# Tuning a nanobody against a bacterial DUF2093 protein

The surface this nanobody covered in its modelled complex was a patchwork of helix, strand and loop, with aromatic, aliphatic and charged side chains lying close together. It belongs to a bacterial DUF2093 domain-containing protein.

Target sequence: MDTFTPGSQPGEARLRYLDADFEVLKPGRFVLCAVTRKRIALEDLRYWNVDTQEAYFDAETALNRWKLLNGRD

Starting nanobody (VHH): EVQLVESGGGLVQPGGSLRLSCAASGFSISENIMIGWVRRAPGKGEELVARIFPSNGTTYYADSVKGRFTISADISKNTAYLQMNSLRVEDTAVYYCARILLGGRVGGMIDIWGQGTLVTVSS

Predicted structure:
């Protein structure tokens, strides 16, 4: 099972991220942070990038990733 | 300094219209960012009402306002607008302009908030 494929781990959901919510494509209890690879329970998931379809563990991780992707440090 | 300044709130009767403005300074709204409106009513949480990506014009609207509200942006004036038509009592709230960097719950990652403008819909 490829650990880089969304939804590949047991219990891992696959989501489609939208501007203010997400759709569940494959049911599960968590997703993985794109940066830290930490598990994020769906009820705790707060930040994502719609363009890259990446989820983030917390605000700091999300902001730092945004700065990197937009050429800011 | 980076700022968002709202204007256009007020008292209006049900069925009426208002237009909110959000003037940005210290950054260009043509950057890779979103501008949105979040409202907060007494006893209720925050709700993302509408959001626009000014660089390409794509928009989002909450189901509660679809067909009644229109968000737009004028890059030359560095200003976003929310045209609110067919207003209802339940639209009564403080409306905050926000700079949104990423998607997420309740409008996502917001790094700049305006001061808020009160909209009261009452007969």
């Amino acid at each position: 099972m490829d650990t880089f494929t969304p939804g590949s781990q047991p219990g891992e959901a696959r989501l489609r991220y939208l501007d203010a919510d997400f759709e569940v494509l494959k049911p599960g209890r968590f997703v993985l942070c794109a940066v830290t690879r930490k598990r994020i329970a769906l009820e705790d998931l707060r930040y994502w990038n719609v363009d890259t379809q990446e989820a983030y563990f917390d605000a700091e991780t999300a902001l730092n990733r945004w700065k990197l992707l937009n050429g800011r440090d | 300094e980076v700022q968002l300044v709202e204007s256009g709130g007020g008292l209006v009767q049900p069925g009426g219209s208002l237009r909110l403005s959000c003037a940005a300074s210290g950054f260009s709204i043509s950057e890779n960012i979103m501008i949105g409106w979040v409202r907060r009513a007494p006893g209720k949480g925050e709700e993302l009402v509408a959001r626009i990506f000014p660089s390409n014009g794509t928009t989002y609207y909450a189901d509660s306002v679809k067909g009644r509200f229109t968000i737009s942006a004028d890059i030359s004036k560095n200003t976003a607008y929310l045209q609110m038509n067919s207003l209802r009592v339940e639209d009564t709230a403080v409306y905050y302009c926000a700079r949104i960097l990423l998607g997420g719950r309740v409008g996502g990652m917001i790094d700049i908030w305006g001061q808020g403008t009160l909209v009261t819909v009452s007969s």

Every structure and binding outcome here was predicted by computer, and none was measured. Each mutant was built on the best design so far, called the baseline, and compared with it. All mutations were in the binder, and residues are numbered sequentially along each chain, not by an antibody scheme.

## 1. L102D

Predicted binding went down with L102D. This mutation replaced a hydrophobic leucine in CDR3 with a short, negatively charged aspartate. Neither the starting nanobody nor the mutant could be placed reliably on the target, so there were no contacts to explain the drop. The starting design remained the baseline.

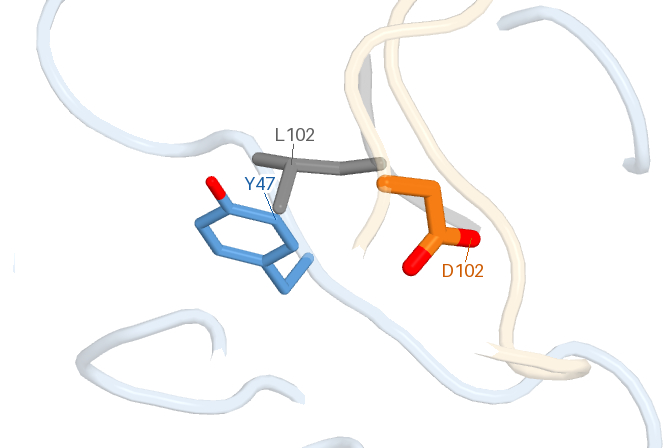
L102D near target Y47, with the old binder laid onto the new pose, the old side chain in gray, the new one in orange and the target in blue. The close-ups each come from a single predicted structure, whose polar contacts are dashed; a bond that most other predictions lack is treated as absent in the text.

## 2. I33F

In the modelled complex, the I33F mutant bound far more favorably than the baseline. With isoleucine at this CDR1 position, the nanobody's placement had been uncertain. With phenylalanine it took up a defined pose, in which the new ring rested against target W66. A flat aromatic ring can cover more of a tryptophan than a branched isoleucine can, which may have given the loop an anchor. I33F was carried forward.

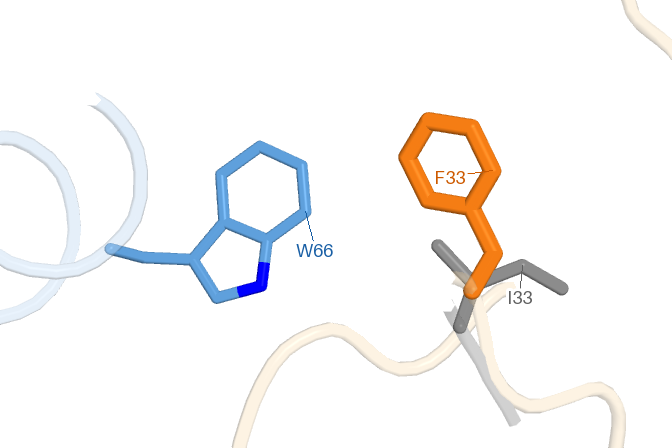
I33F beside target W66.

## 3. M109I

M109I brought a large loss in predicted affinity. In the baseline, M109 of CDR3 lay against a hydrophobic patch formed by target Y47, A59, A62 and L63, whereas the mutant had no dependable pose. Isoleucine is also hydrophobic, but it branches right beside the backbone and has a shorter reach, so shape was the likely problem.

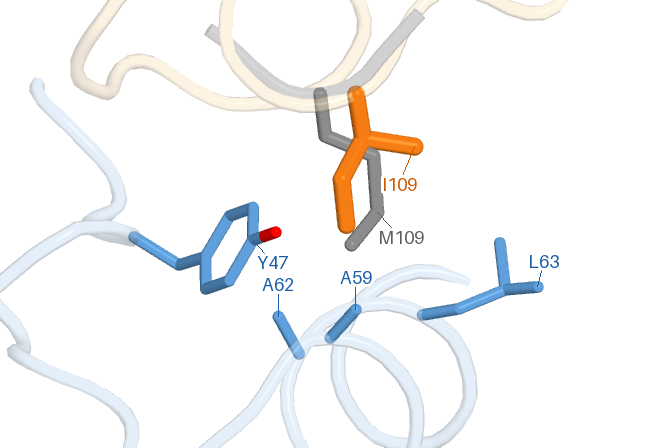
M109I with target Y47, A59, A62 and L63.

## 4. L102F

The computed outcome of L102F was a steep loss of binding. Binder L102 had been nestled among target N49, Y56, A62 and W66, where strand and helix meet. With phenylalanine, the model no longer settled on a binding arrangement. The mutation kept the position nonpolar, which suggests that the ring was too large or too rigid for the space.

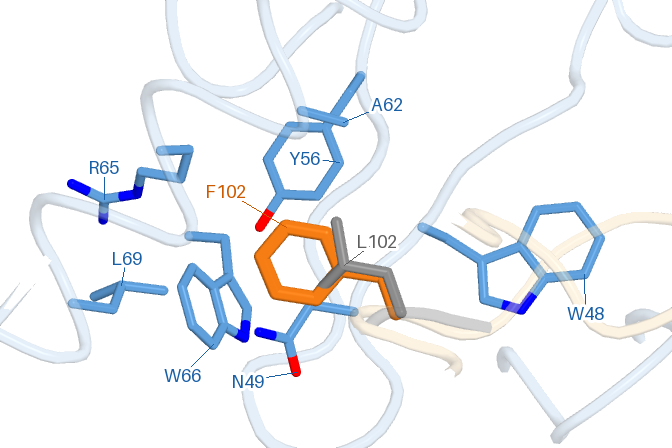
L102F among target W48, N49, Y56, A62 and W66.

## 5. L102G

With L102G, predicted binding fell sharply. Glycine removed the side chain that had touched target N49, Y56, A62 and W66, and the pose became uncertain. Crowding could hardly be the cause this time. More likely, glycine left a hydrophobic space unfilled and loosened a loop that already had glycines at positions 103 and 104.

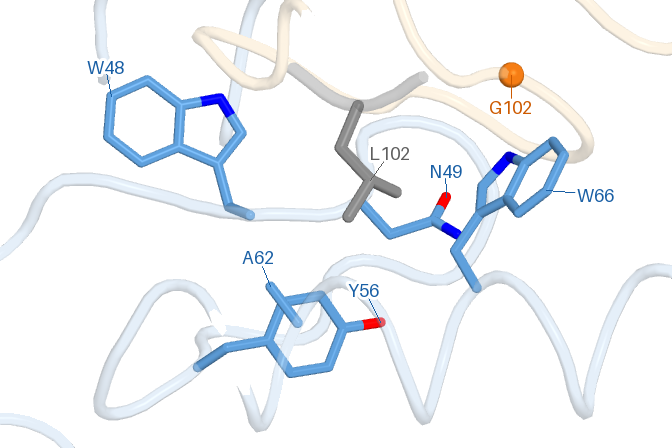
L102G laid onto the earlier design's pose, with target W48, N49, Y56, A62 and W66.

## 6. L102N

The L102N mutant was modelled as binding much less favorably than the baseline, and it could not be positioned with confidence. Asparagine is close to leucine in size and branching, but it ends in a polar amide. Burying that group against target Y56, A62 and W66 would probably cost it hydrogen bonds to water, so roughly the same shape appeared not to be enough.

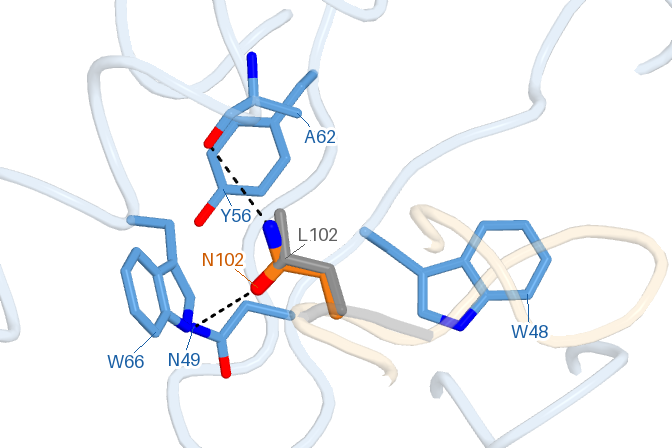
L102N surrounded by target W48, N49, Y56, A62 and W66.

## 7. R105W

R105W led to a major loss in predicted affinity. In CDR3, R105 had donated hydrogen bonds to the backbone of target L42 and L45 and leaned on target W48, while its own backbone paired with that of target R46. The mutant lacked a reliable pose. Tryptophan offers plenty of surface for packing, but it presumably could not mimic arginine's long reach and fan of hydrogen bond donors.

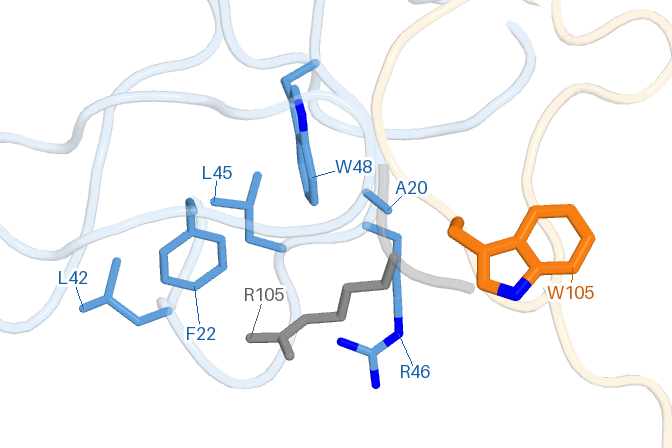
R105W near target L42, L45, R46 and W48.

## 8. M109L

The predicted result of M109L was a loss of binding. Leucine kept methionine's contacts with target Y47, A59, A62 and L63, although over in CDR1 the hydrogen bond from binder N32 to target N70 disappeared. The local contacts did not explain the decline. Leucine was less damaging than isoleucine, perhaps because it branches farther from the backbone, but the flexible, unbranched methionine stayed in the baseline.

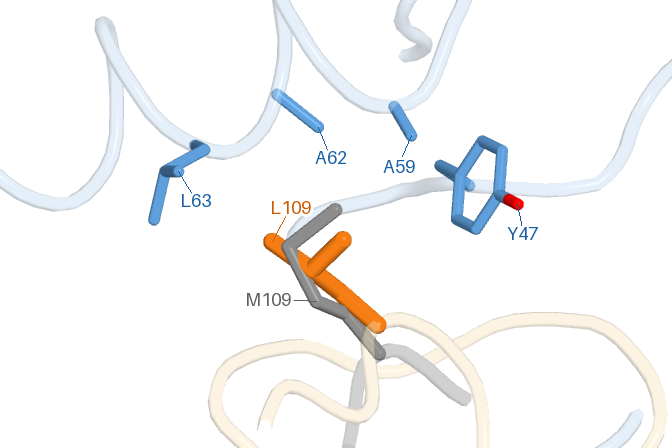
M109L with target Y47, A59, A62 and L63.

## 9. N32E

Predicted binding went up with N32E. The asparagine in CDR1 had made a hydrogen bond to target N70. The longer glutamate instead lay along target W66, N70 and R72 and formed a salt bridge with R72. Its extra reach and negative charge probably let it engage a positive group that asparagine had left unused. N32E joined I33F in the baseline.

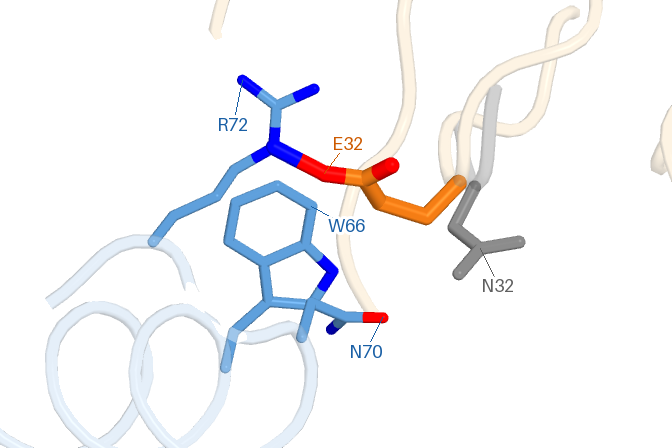
N32E beside target W66, N70 and R72.

## 10. L102Y

In the computed complex, L102Y bound far less favorably than the new baseline. Leucine's fit among target N49, Y56, A62 and W66 gave way to an ill-defined pose. Tyrosine has the bulk of phenylalanine plus a hydroxyl that needs a partner, and the similar result for both rings supported the idea of a site with limited room.

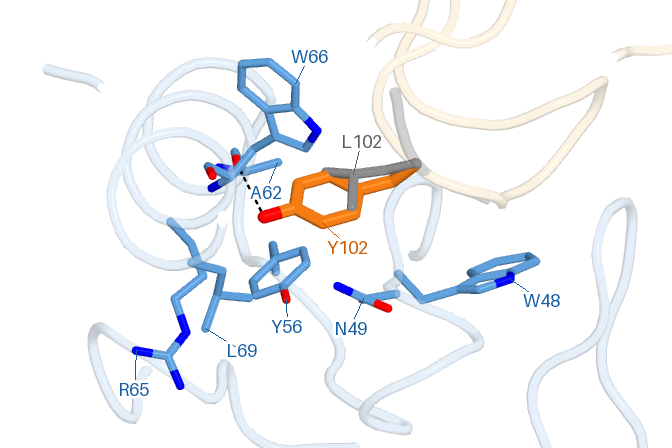
L102Y among target W48, N49, Y56, A62 and W66.

## 11. L101F

L101F produced a large drop in expected affinity. Binder L101, in CDR3, had held target W66 through both side-chain packing and a hydrogen bond from its backbone. No trustworthy pose emerged with phenylalanine. Although a ring beside W66 had helped at position 33, one here may have crowded the tryptophan or pushed the binder's backbone away from it.

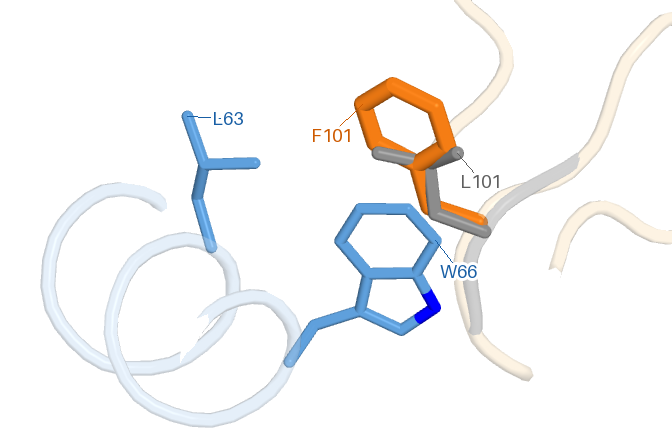
L101F next to target L63 and W66.

## 12. R105E

The modelled outcome of R105E was a severe loss of binding. Binder R105 had rested on target R46 and W48, which put it close to the positive charge of R46. Glutamate would remove that repulsion, yet the mutant's placement became unreliable. Its carboxylate cannot donate hydrogen bonds to the backbone of target L42 and L45, and those bonds apparently mattered more than the nearby like charge.

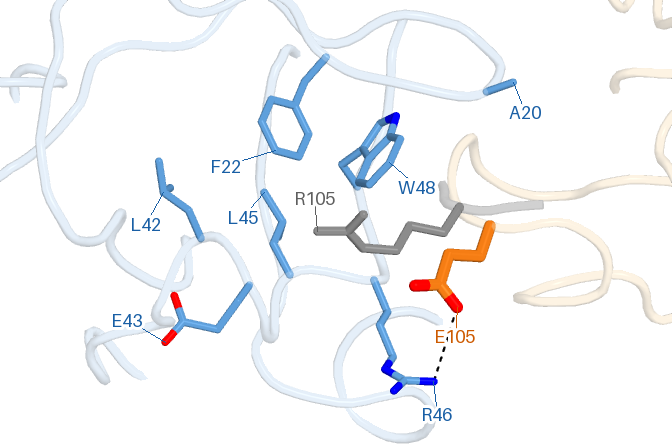
R105E near target L42, E43, L45, R46 and W48.

## 13. R51K

Predicted binding dropped steeply with R51K. Binder R51, in CDR2, had pressed against target D19 and formed a salt bridge with it. Lysine preserved the charge, but the complex lost its well-defined arrangement. Arginine reaches farther, and its flat guanidinium group can meet both oxygens of a carboxylate, so this contact may have depended on geometry as well as charge.

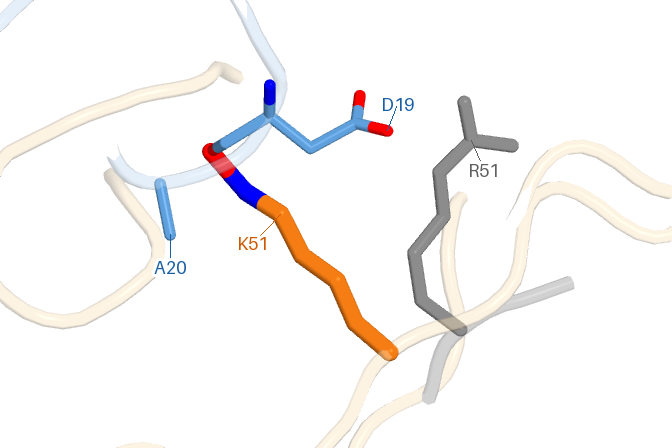
R51K beside target D19 and A20.

## 14. M34K

The M34K mutant was computed to bind more favorably than the baseline. M34, in CDR1, had only grazed target D19, whereas lysine formed a salt bridge with target D51. Elsewhere, binder R51 lost its packing against target D19 but kept the salt bridge, and binder M109 lost touch with target A62. The new charge pair seemed to outweigh those losses, and M34K was kept along with N32E and I33F.

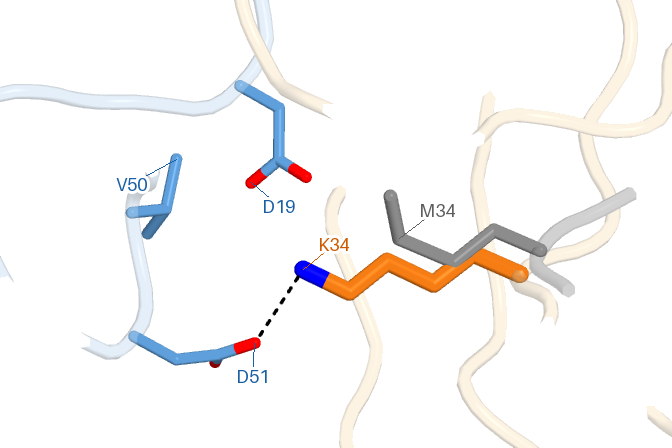
M34K with target D19, V50 and D51.

## 15. L101V

L101V gave a loss in predicted affinity. Like leucine, valine touched target W66 and made the backbone hydrogen bond to it, so the contacts offered no clear explanation. The shorter side chain may simply have covered the tryptophan less well. Together with L101F, the result pointed to a preference for an intermediate size.

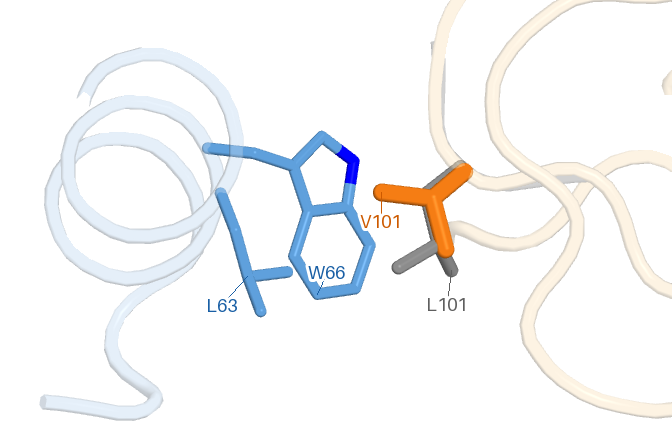
L101V next to target L63 and W66.

## 16. E32Y

The expected result of E32Y was weaker binding. Tyrosine still lay against target W66 and N70, but it gave up glutamate's packing and salt bridge with target R72. Its neighbors on the binder let go of R72 as well: E31 lost its salt bridge and F33 its packing. The acid at position 32 may therefore have helped hold that arginine against CDR1 as a whole.

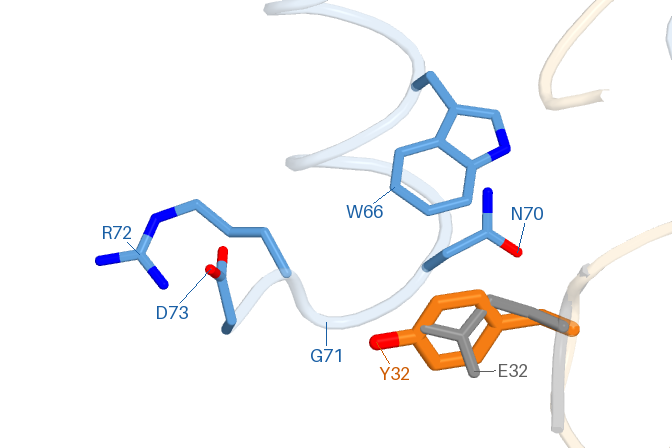
E32Y with target W66, N70, G71, R72 and D73.

## 17. E32W

With E32W, modelled binding went down. Tryptophan touched only target N70, losing glutamate's contact with target W66 and both its packing and salt bridge with target R72. As with tyrosine, a larger aromatic surface seemed a poor exchange for a complementary charge, and glutamate stayed.

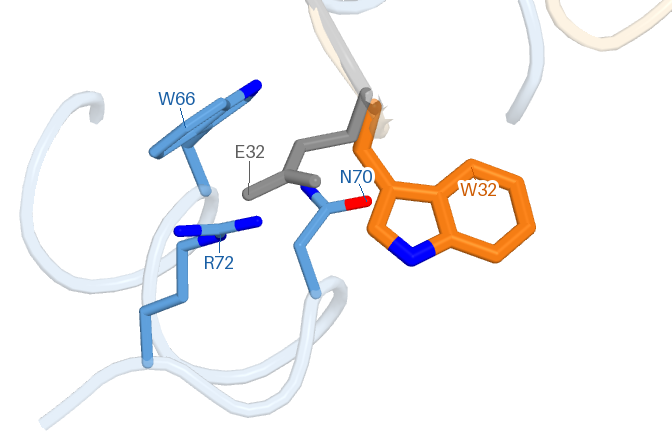
E32W beside target W66, N70 and R72.

## The resulting design

The best design in the series was N32E+I33F+M34K. It was predicted to bind far better than the starting nanobody, and its interface was modelled with confidence.

Final sequence: EVQLVESGGGLVQPGGSLRLSCAASGFSISEEFKIGWVRRAPGKGEELVARIFPSNGTTYYADSVKGRFTISADISKNTAYLQMNSLRVEDTAVYYCARILLGGRVGGMIDIWGQGTLVTVSS

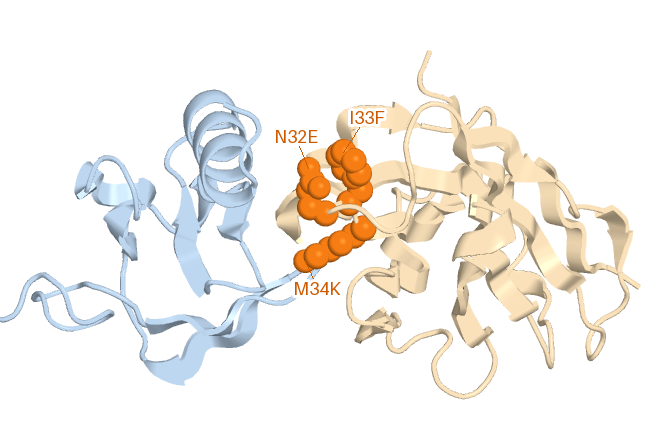
The whole final complex, with the target in pale blue, the binder in pale orange and the side chains of N32E+I33F+M34K as orange spheres.

## What this target wants from a binder

The predictions favored a closely fitted hydrophobic center around target W66, with an aromatic ring at binder position 33 and leucines at 101 and 102. Next to it, a flexible methionine at 109 best suited the patch around target Y47, A59 and L63.

Around that center, they favored specific polar partners. Binder E31 and E32 paired with target R72, binder K34 with target D51, and binder R51 with target D19, which binder L48 and Y60 also touched. Arginine at 105 supplied hydrogen bonds to the backbone of target L42 and L45. Binder G103, G104 and R105 added backbone bonds to target W48, D19 and R46 respectively, though the glycines were never varied.

The predictions disfavored aromatic rings at 32, 101, 102 and 105, valine at 101, glycine or polar residues at 102, branched side chains at 109 and a reversed charge at 105. Even lysine for arginine at 51 was costly. Where a residue was already well engaged, the preferred side chain generally had to match in length and shape as well as in chemistry.